Interviewer: A phenylalanine stands out from a helix of our target, a phosphate transport system protein from Rhodococcus, with aliphatic and charged side chains around it.

The target sequence is MERLSGELAQMCAASETAMSDATEALLDVSLAAAERAIGSTDELDRAAAEWERSAFSLLALQSPVAYDLRFVVGGLRVVADVQRMGGLAVHVAKITRLRHPDHVVPEVVRDLFTRMGEVADRQAAESVETLRQLDPERAEALLHGDEAMDELHAELLATAQSEEWRYGVQAAVDLTLLGRFYERFCDHTVEIGRRVIWIETGVAPS

The starting design, an 80-residue minibinder, is MEVEDMVALAEALFELLKRRFPDADASFTDTSDGGDRKFTITLTLPGKSSKETKATFEARPAGVSSVAAQIQELIEEARQ

Structure prediction before any mutation:
């Protein structure tokens, strides 16, 4: 079990790195950073498949019950969350690649995306530590950690929909998609928190 | 307690199979006959509409090892 929880944390750290690279690509108009984020999914997917194989072996050979069964079930769901987080990072990076060498993010919202990247990184880093320790108190903190992202997302949409918006429809559409990708990335960190609480206590948080 | 954990296992396995085979026609049933609760996951793969594959297990500890073997076999058949 200790090895399997460490592997979940490693996969989460990989998705954290993928989003950090995607954010760098977005803000610095860096094709190299975009390709790093896009290319990271092969190893994440291999690790996920290997984790799932280990879970099936454990189910078959040990017939786990109670905590051990909840760990396997919750772990399978965490694998899915982490893979989706990696996929969202890839979506962010692909917009950079699609528009390169043009800036995707106009200067007026550059600080907003810098802060969205920082919130996403903090949530993912806390998810890594929550998974490493299987700590329900850390997991509880994750459940509230998306409030900053929700506020930033709302501010982004208000800016892109304002009468002062001068960067055209394509930029507004791109920013809307980007905003949802960051918001969904943080939603998965909240789900990781819910799964750890359930694993450790047997009670699913509302 | 243990029944709820078995429901969670069945749901997690169904979710996994839907992700692994997104083009398959997949269904999940949860039945209680004769005091025994059973979960059935059914996949029908594209281009094999006359063939479906199933994993069925009872909601008890003995079913846990059985479901792992059935899911592994279901995955192998789908690869062919």
């Amino acid at each position: 079990m200790e090895r399997l929880s460490g592997e979940l944390a490693q996969m989460c750290a990989a998705s954290e790195t993928a989003m950090s690279d995607a954010t760098e690509a977005l803000l610095d108009v860096s094709l190299a950073a975009a390709e790093r984020a896009i290319g990271s999914t092969d190893e994440l997917d291999r690790a996920a498949a290997e984790w799932e194989r280990s879970a099936f072996s454990l189910l078959a050979l040990q017939s786990p019950v109670a905590y051990d069964l909840r760990f396997v079930v919750g772990g399978l769901r965490v694998v899915a969350d982490v893979q989706r987080m990696g996929g969202l990072a890839v979506h962010v990076a692909k917009i950079t690649r699609l528009r390169h060498p043009d800036h995707v993010v106009p200067e007026v919202v550059r600080d907003l995306f810098t802060r969205m990247g920082e919130v996403a990184d903090r949530q993912a880093a806390e998810s890594v530590e929550t998974l490493r320790q299987l700590d329900p108190e850390r997991a509880e903190a994750l459940l509230h950690g998306d409030e900053a992202m929700d506020e930033l997302h709302a501010e982004l949409l208000a800016t892109a929909q304002s009468e002062e918006w001068r960067y055209g429809v394509q930029a507004a559409v791109d920013l809307t998609l980007l905003g949802r990708f960051y918001e969904r990335f943080c939603d998965h960190t909240v789900e990781i928190g819910r799964r750890v609480i359930w694993i450790e206590t047997g009670v699913a948080p509302s | 307690m243990e029944v709820e954990d078995m429901v969670a296992l069945a749901e997690a396995l169904f979710e996994l199979l839907k992700r692994r085979f997104p083009d398959a026609d997949a269904s999940f049933t949860d039945t209680s006959d004769g005091g025994d609760r059973k979960f059935t996951i059914t996949l029908t793969l594209p281009g094999k509409s006359s063939k479906e594959t199933k994993a069925t297990f009872e909601a008890r500890p003995a079913g846990v090892s059985s479901v792992a073997a059935q899911i592994q076999e279901l995955i192998e058949e789908a690869r062919q």

How does the binder meet that residue, F56?

Designer: With both helices. L13 and L16 from the first and I71, Q72 and I75 from the second surround it, while salt bridges reach the target's E52 and R77. All structures and outcomes here are predicted by a model, with none measured in an experiment.

Interviewer: What does S65W do to the binder?

Designer: It is predicted to be severely damaging. The serine, in the second helix, lies against the target's A60, and with tryptophan the model cannot place the binder reliably. Probably the helices come too close here to admit so large a ring. The starting design stays.

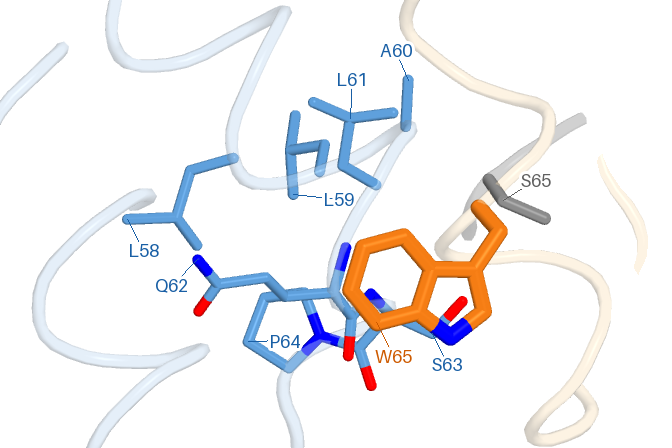
S65W laid onto the starting pose near target L59, A60 and Q62, with the old side chain gray, the new one orange and target residues blue. Only one of the repeated predictions is pictured each time, with dashes for its possible hydrogen bonds; a bond that most other predictions lack is treated as absent in the text.

Interviewer: And D5W, in the first helix?

Designer: That mutant is far less likely to bind, by the model, and is dropped. The aspartate rests on the target's L69. A nonpolar neighbor might seem to invite tryptophan, but no dependable binding arrangement emerges, perhaps because the rigid ring fits poorly.

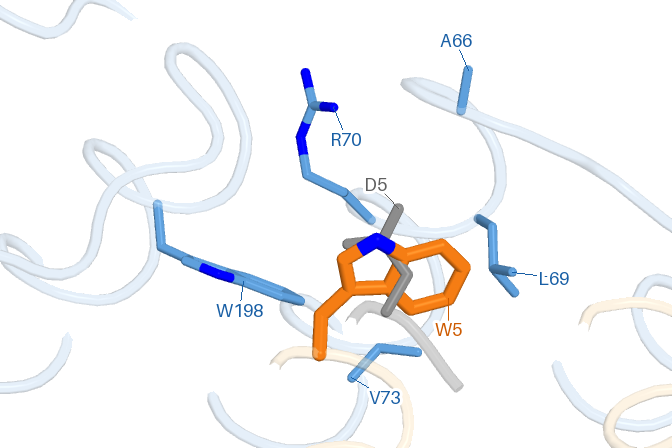
D5W beside target A66, L69, R70, V73 and W198.

Interviewer: What about V3I, L45S, A59V and L74I together?

Designer: They are predicted to be tolerated, without a gain. None of these binder positions keeps contact with the target before or after, which likely explains the indifference. The starting design remains the best design so far.

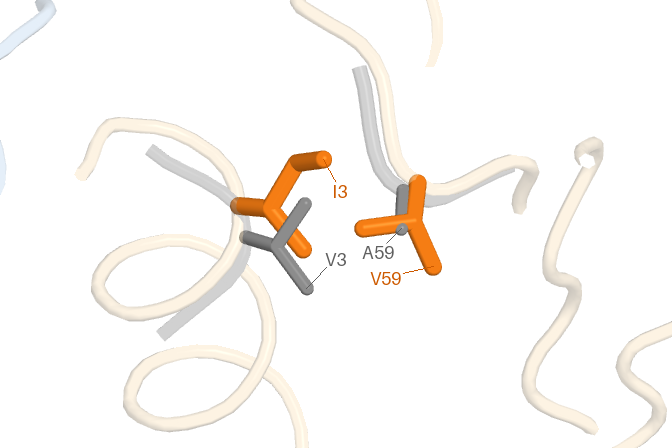
V3I and A59V, with no target residue near enough to draw.

Interviewer: How do A26V, T29R, S50G and Q72L fare?

Designer: They are expected neither to help nor to hurt, and are not kept. Positions 26, 29 and 50 lie off the interface. Leucine at 72 leans on the target's F56 as glutamine does, and a new salt bridge from binder E76 to target R53 brings no net benefit.

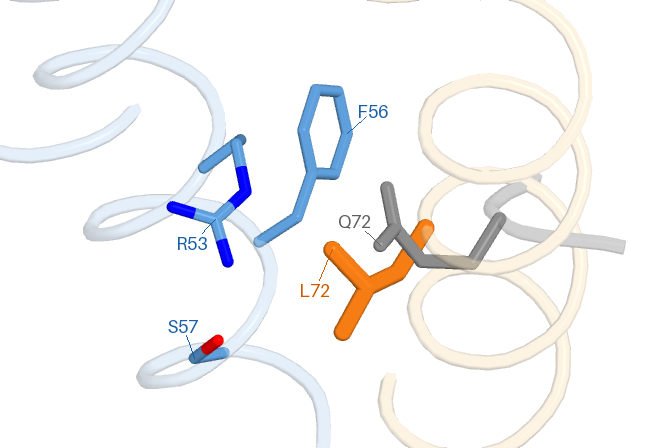
Q72L with target R53, F56 and S57.

Interviewer: What happens with L9F?

Designer: It is expected to help greatly. In the first helix, the leucine touches the target's L59 and V73; phenylalanine keeps those and reaches F56 and L69 too. The larger ring appears to fill a hydrophobic hollow more completely. Around it, binder A12 shifts from target R77 to V73, A68 meets F56, and S65 hydrogen bonds to the backbone of L59. This becomes the best design so far.

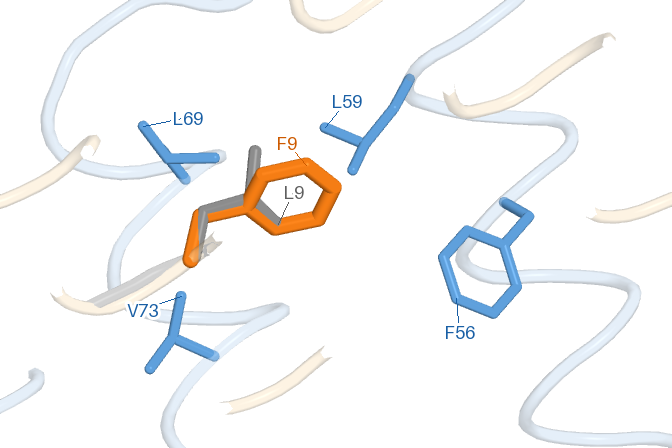
L9F among target F56, L59, L69 and V73.

Interviewer: And Q72L alone, on that design?

Designer: It is predicted to be tolerated, no more. Here the glutamine touches the target's F56 and hydrogen bonds to S57 and the backbone of R53. Leucine gives up those bonds but lies against the same residues, apparently an even trade. Glutamine stays.

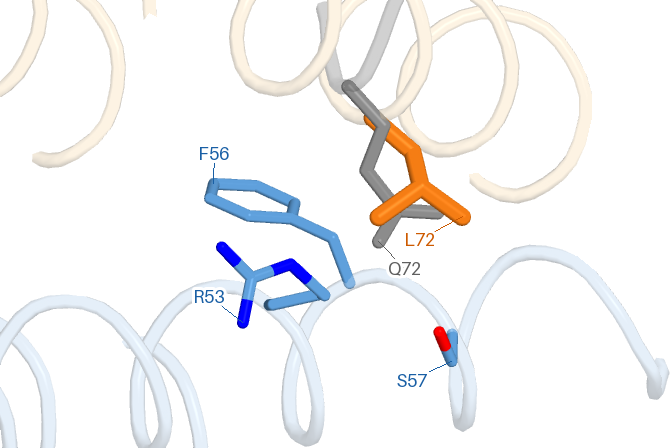
Q72L alongside target R53, F56 and S57.

Interviewer: What comes of D5L, L16M, S65A and I75F?

Designer: This mutant is more likely to bind, by the model, and becomes the best design so far. Where D5 only grazes the target, leucine settles against A66, L69, R70 and W198. Methionine at 16 keeps target E52 and F56 and adds L76. I75 has no lasting contact in the preceding design, whereas phenylalanine reaches E52, R53 and F56. Alanine at 65 loses the serine's hydrogen bonds to the backbone of L59 and Q62. Broader nonpolar contact plausibly outweighs that loss, but no single change can take the credit.

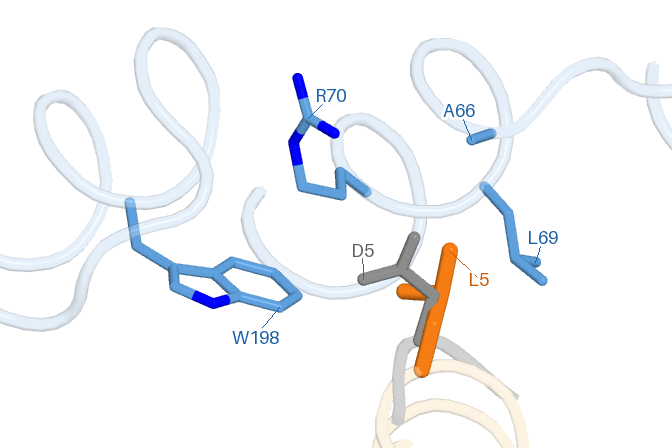
D5L beside target A66, L69, R70 and W198.

Interviewer: What does M1Y do at the binder's N-terminus?

Designer: By the model, binding is about as likely as before. The methionine lies on the target's P64, V65 and L69. Tyrosine adds A66 and a hydrogen bond to the P64 backbone, but binder M6 loses L69, and R19 loses its bond to the backbone of target L76. These may cancel, and the change is not kept.

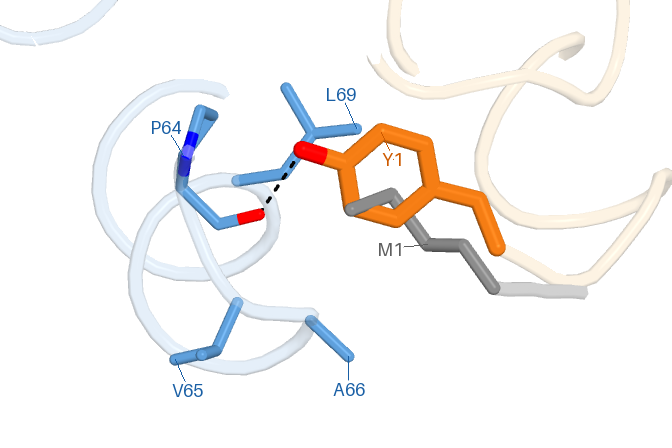
M1Y near target P64, V65, A66 and L69.

Interviewer: And M1Y combined with A59I, Q72L and E77R?

Designer: The combination is predicted to be advantageous, and all four changes enter the best design so far. Tyrosine again bonds to the target's P64 backbone and touches A66 and L69. Leucine at 72 trades a hydrogen bond for nonpolar contact with R53, and binder A65 comes to rest on A60. Binder positions 59 and 77 stay clear of the target. Since M1Y and Q72L each look neutral alone, the contacts leave this gain unexplained.

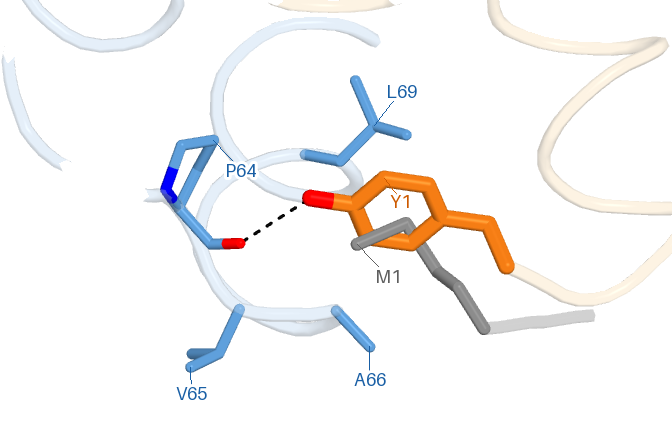
M1Y in the combined mutant, with target P64, V65, A66 and L69.

Interviewer: How about E76D, in the second helix?

Designer: No real difference is expected. The glutamate has no lasting partner, while the shorter aspartate forms a salt bridge with the target's R53. An exposed ion pair often gains little, because water already accommodates both charges. The glutamate stays.

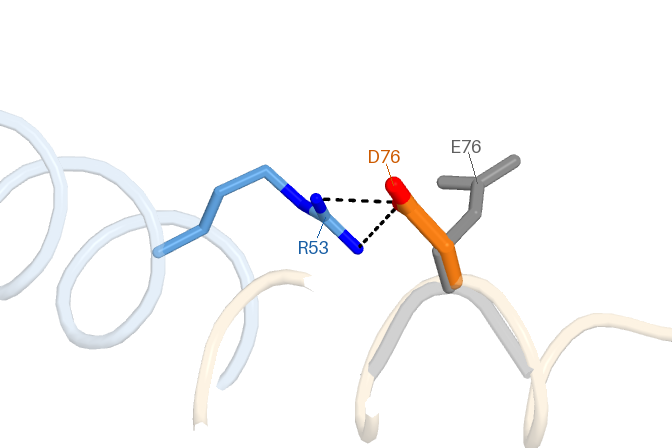
E76D with target R53.

Interviewer: And A8E, in the first?

Designer: It is predicted to be tolerated, but is not adopted. Like alanine, the glutamate touches the target's W198, and it also pairs with target R77, while binder A12 loses L76. Again, an extra salt bridge yields no overall advantage.

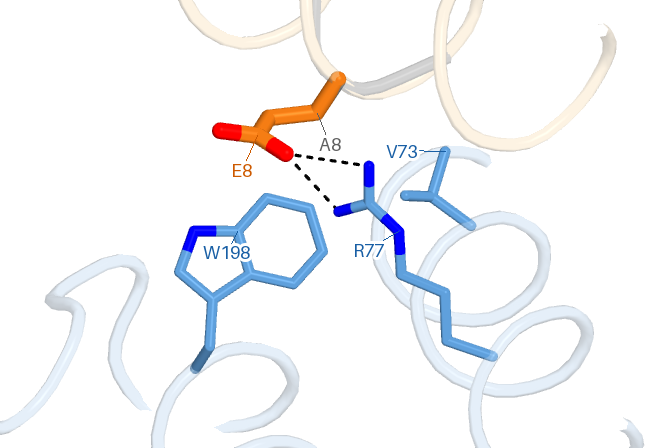
A8E near target V73, R77 and W198.

Interviewer: What follows from E11Y, R19N, R20K and A68F?

Designer: They are expected to hurt badly, and are discarded. Tyrosine at 11 loses the salt bridge to the target's R77. Asparagine at 19 gives up the arginine's contacts with E52, A80 and Q83, though lysine at 20 still pairs with E52. Phenylalanine at 68 adds L69 to the alanine's contacts, yet binder F9, A12 and L13 lose L59, V73 and F56 respectively. The ring may wedge the first helix away, but I cannot separate that from the lost charge pairs.

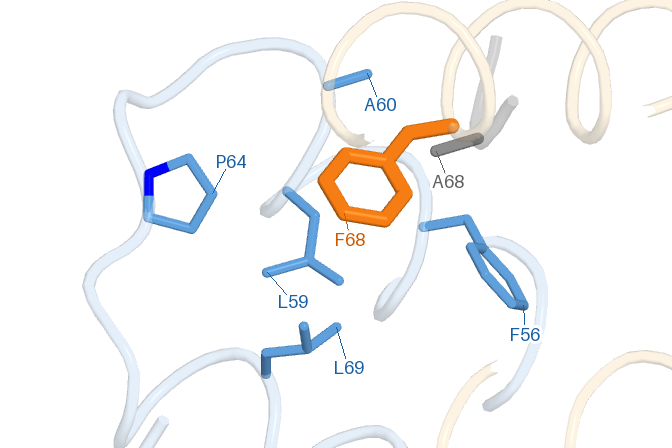
A68F among target F56, L59, A60, P64 and L69.

Interviewer: What about K54R?

Designer: The predicted effect is neutral. This position, on the binder's third strand, misses the target with either side chain, and the positive charge is preserved. Lysine stays.

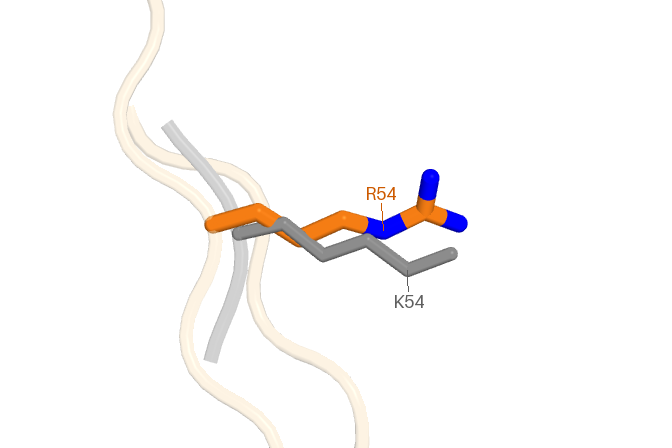
K54R, with no target residue close enough to show.

Interviewer: And I71V?

Designer: The model finds it about equally likely to bind. Valine is one carbon smaller but still touches the target's F56 from the second helix, so that carbon seems dispensable. The best design so far keeps isoleucine.

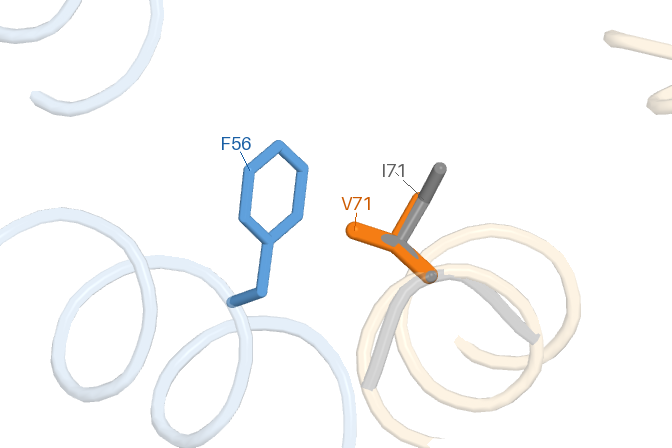
I71V next to target F56.

Interviewer: How does the mutant with Y1I, L5E, R20Y and L72S do?

Designer: It is far less likely to bind, by the model, and is set aside. With no trustworthy placement, I can only reason from the old contacts. Y1I removes the group that likely bonds to the target's P64, L5E puts a charge near L69 and W198, R20Y removes a partner for E52, and L72S shrinks the cover over F56. Any of these could contribute.

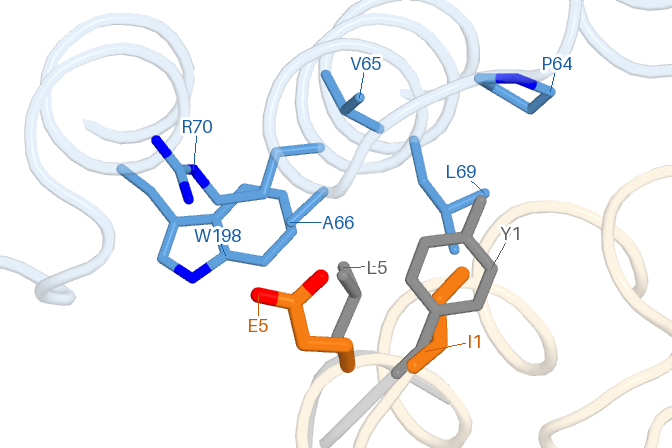
L5E and Y1I laid onto the earlier pose near target P64, A66, L69, R70 and W198.

Interviewer: What about Y1E, F9L, E15Q and F75H?

Designer: Together they are predicted to be very damaging, and none is kept. Glutamate at 1 loses the tyrosine's hold on the target, and leucine at 9 no longer reaches L69. Position 15 has no steady partner either way. Histidine at 75 keeps F56, touches A49 and hydrogen bonds to E52, but loses R53. Binder L5, A12 and M16 also shed contacts. Undoing L9F is a natural suspect, though this mutant does not isolate it.

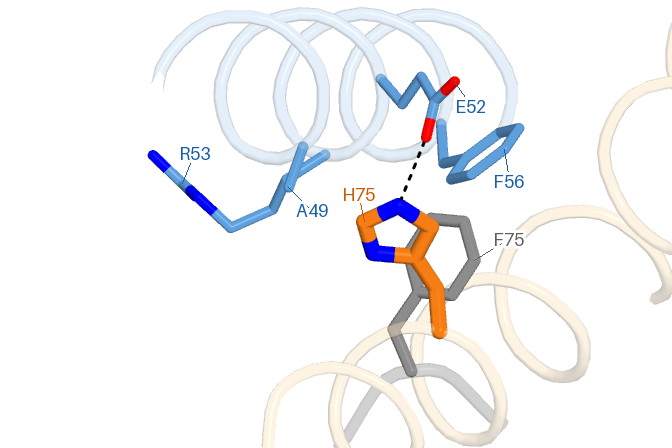
F75H with target A49, E52, R53 and F56.

Interviewer: And Y1L, A12P, R20K and L72V?

Designer: These are expected to hurt a great deal, and are not carried forward. The model finds no convincing way to seat the binder. A12 sits within the first helix against the target's V73 and L76, and proline, lacking a backbone NH, could kink that helix. The other changes alter contacts with P64, E52 and F56, so the blame remains uncertain.

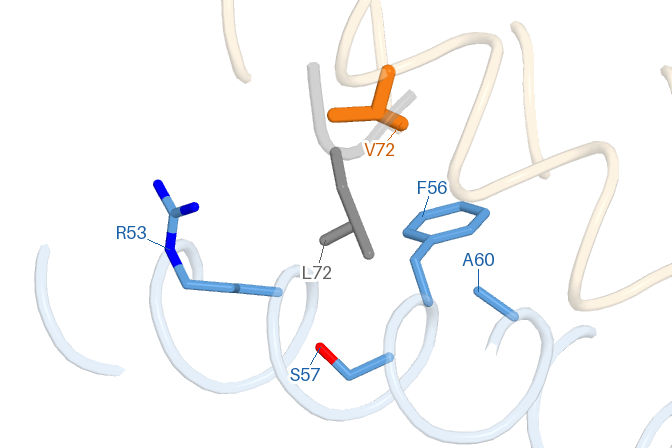
L72V laid onto the earlier pose beside target R53, F56, S57 and A60.

Interviewer: Which design is best overall?

Designer: The one carrying M1Y, D5L, L9F, L16M, A59I, S65A, Q72L, I75F and E77R. It has a confidently modelled interface and is predicted to be far more likely to bind than the start.

Its sequence is YEVELMVAFAEALFEMLKRRFPDADASFTDTSDGGDRKFTITLTLPGKSSKETKATFEIRPAGVASVAAQILELFERARQ

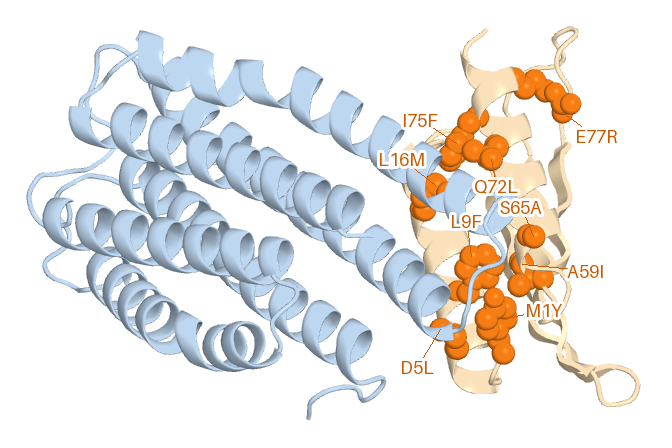
The whole final complex, with the target pale blue, the binder pale orange and side chains that differ from the start as orange spheres.

Interviewer: So what does this target want from a binder?

Designer: The predictions favor well-fitted nonpolar side chains. The clearest case is phenylalanine at binder position 9, against the target's L59, L69 and V73. The best design also surrounds target F56 with L13, M16, I71, L72 and F75, and sets L5 between L69 and W198, though those choices are less individually established. Valine serves at 71 and glutamine at 72.

The favored designs keep small residues at 12, 65 and 68, with E11 facing target R77 and R19 and R20 facing target E52. Further salt bridges from 8 or 76 add little by the model. The predictions argue against tryptophan at 5 or 65 and, more tentatively, against proline at 12, a large ring at 68, a charge at 5, or stripping away the existing salt bridges.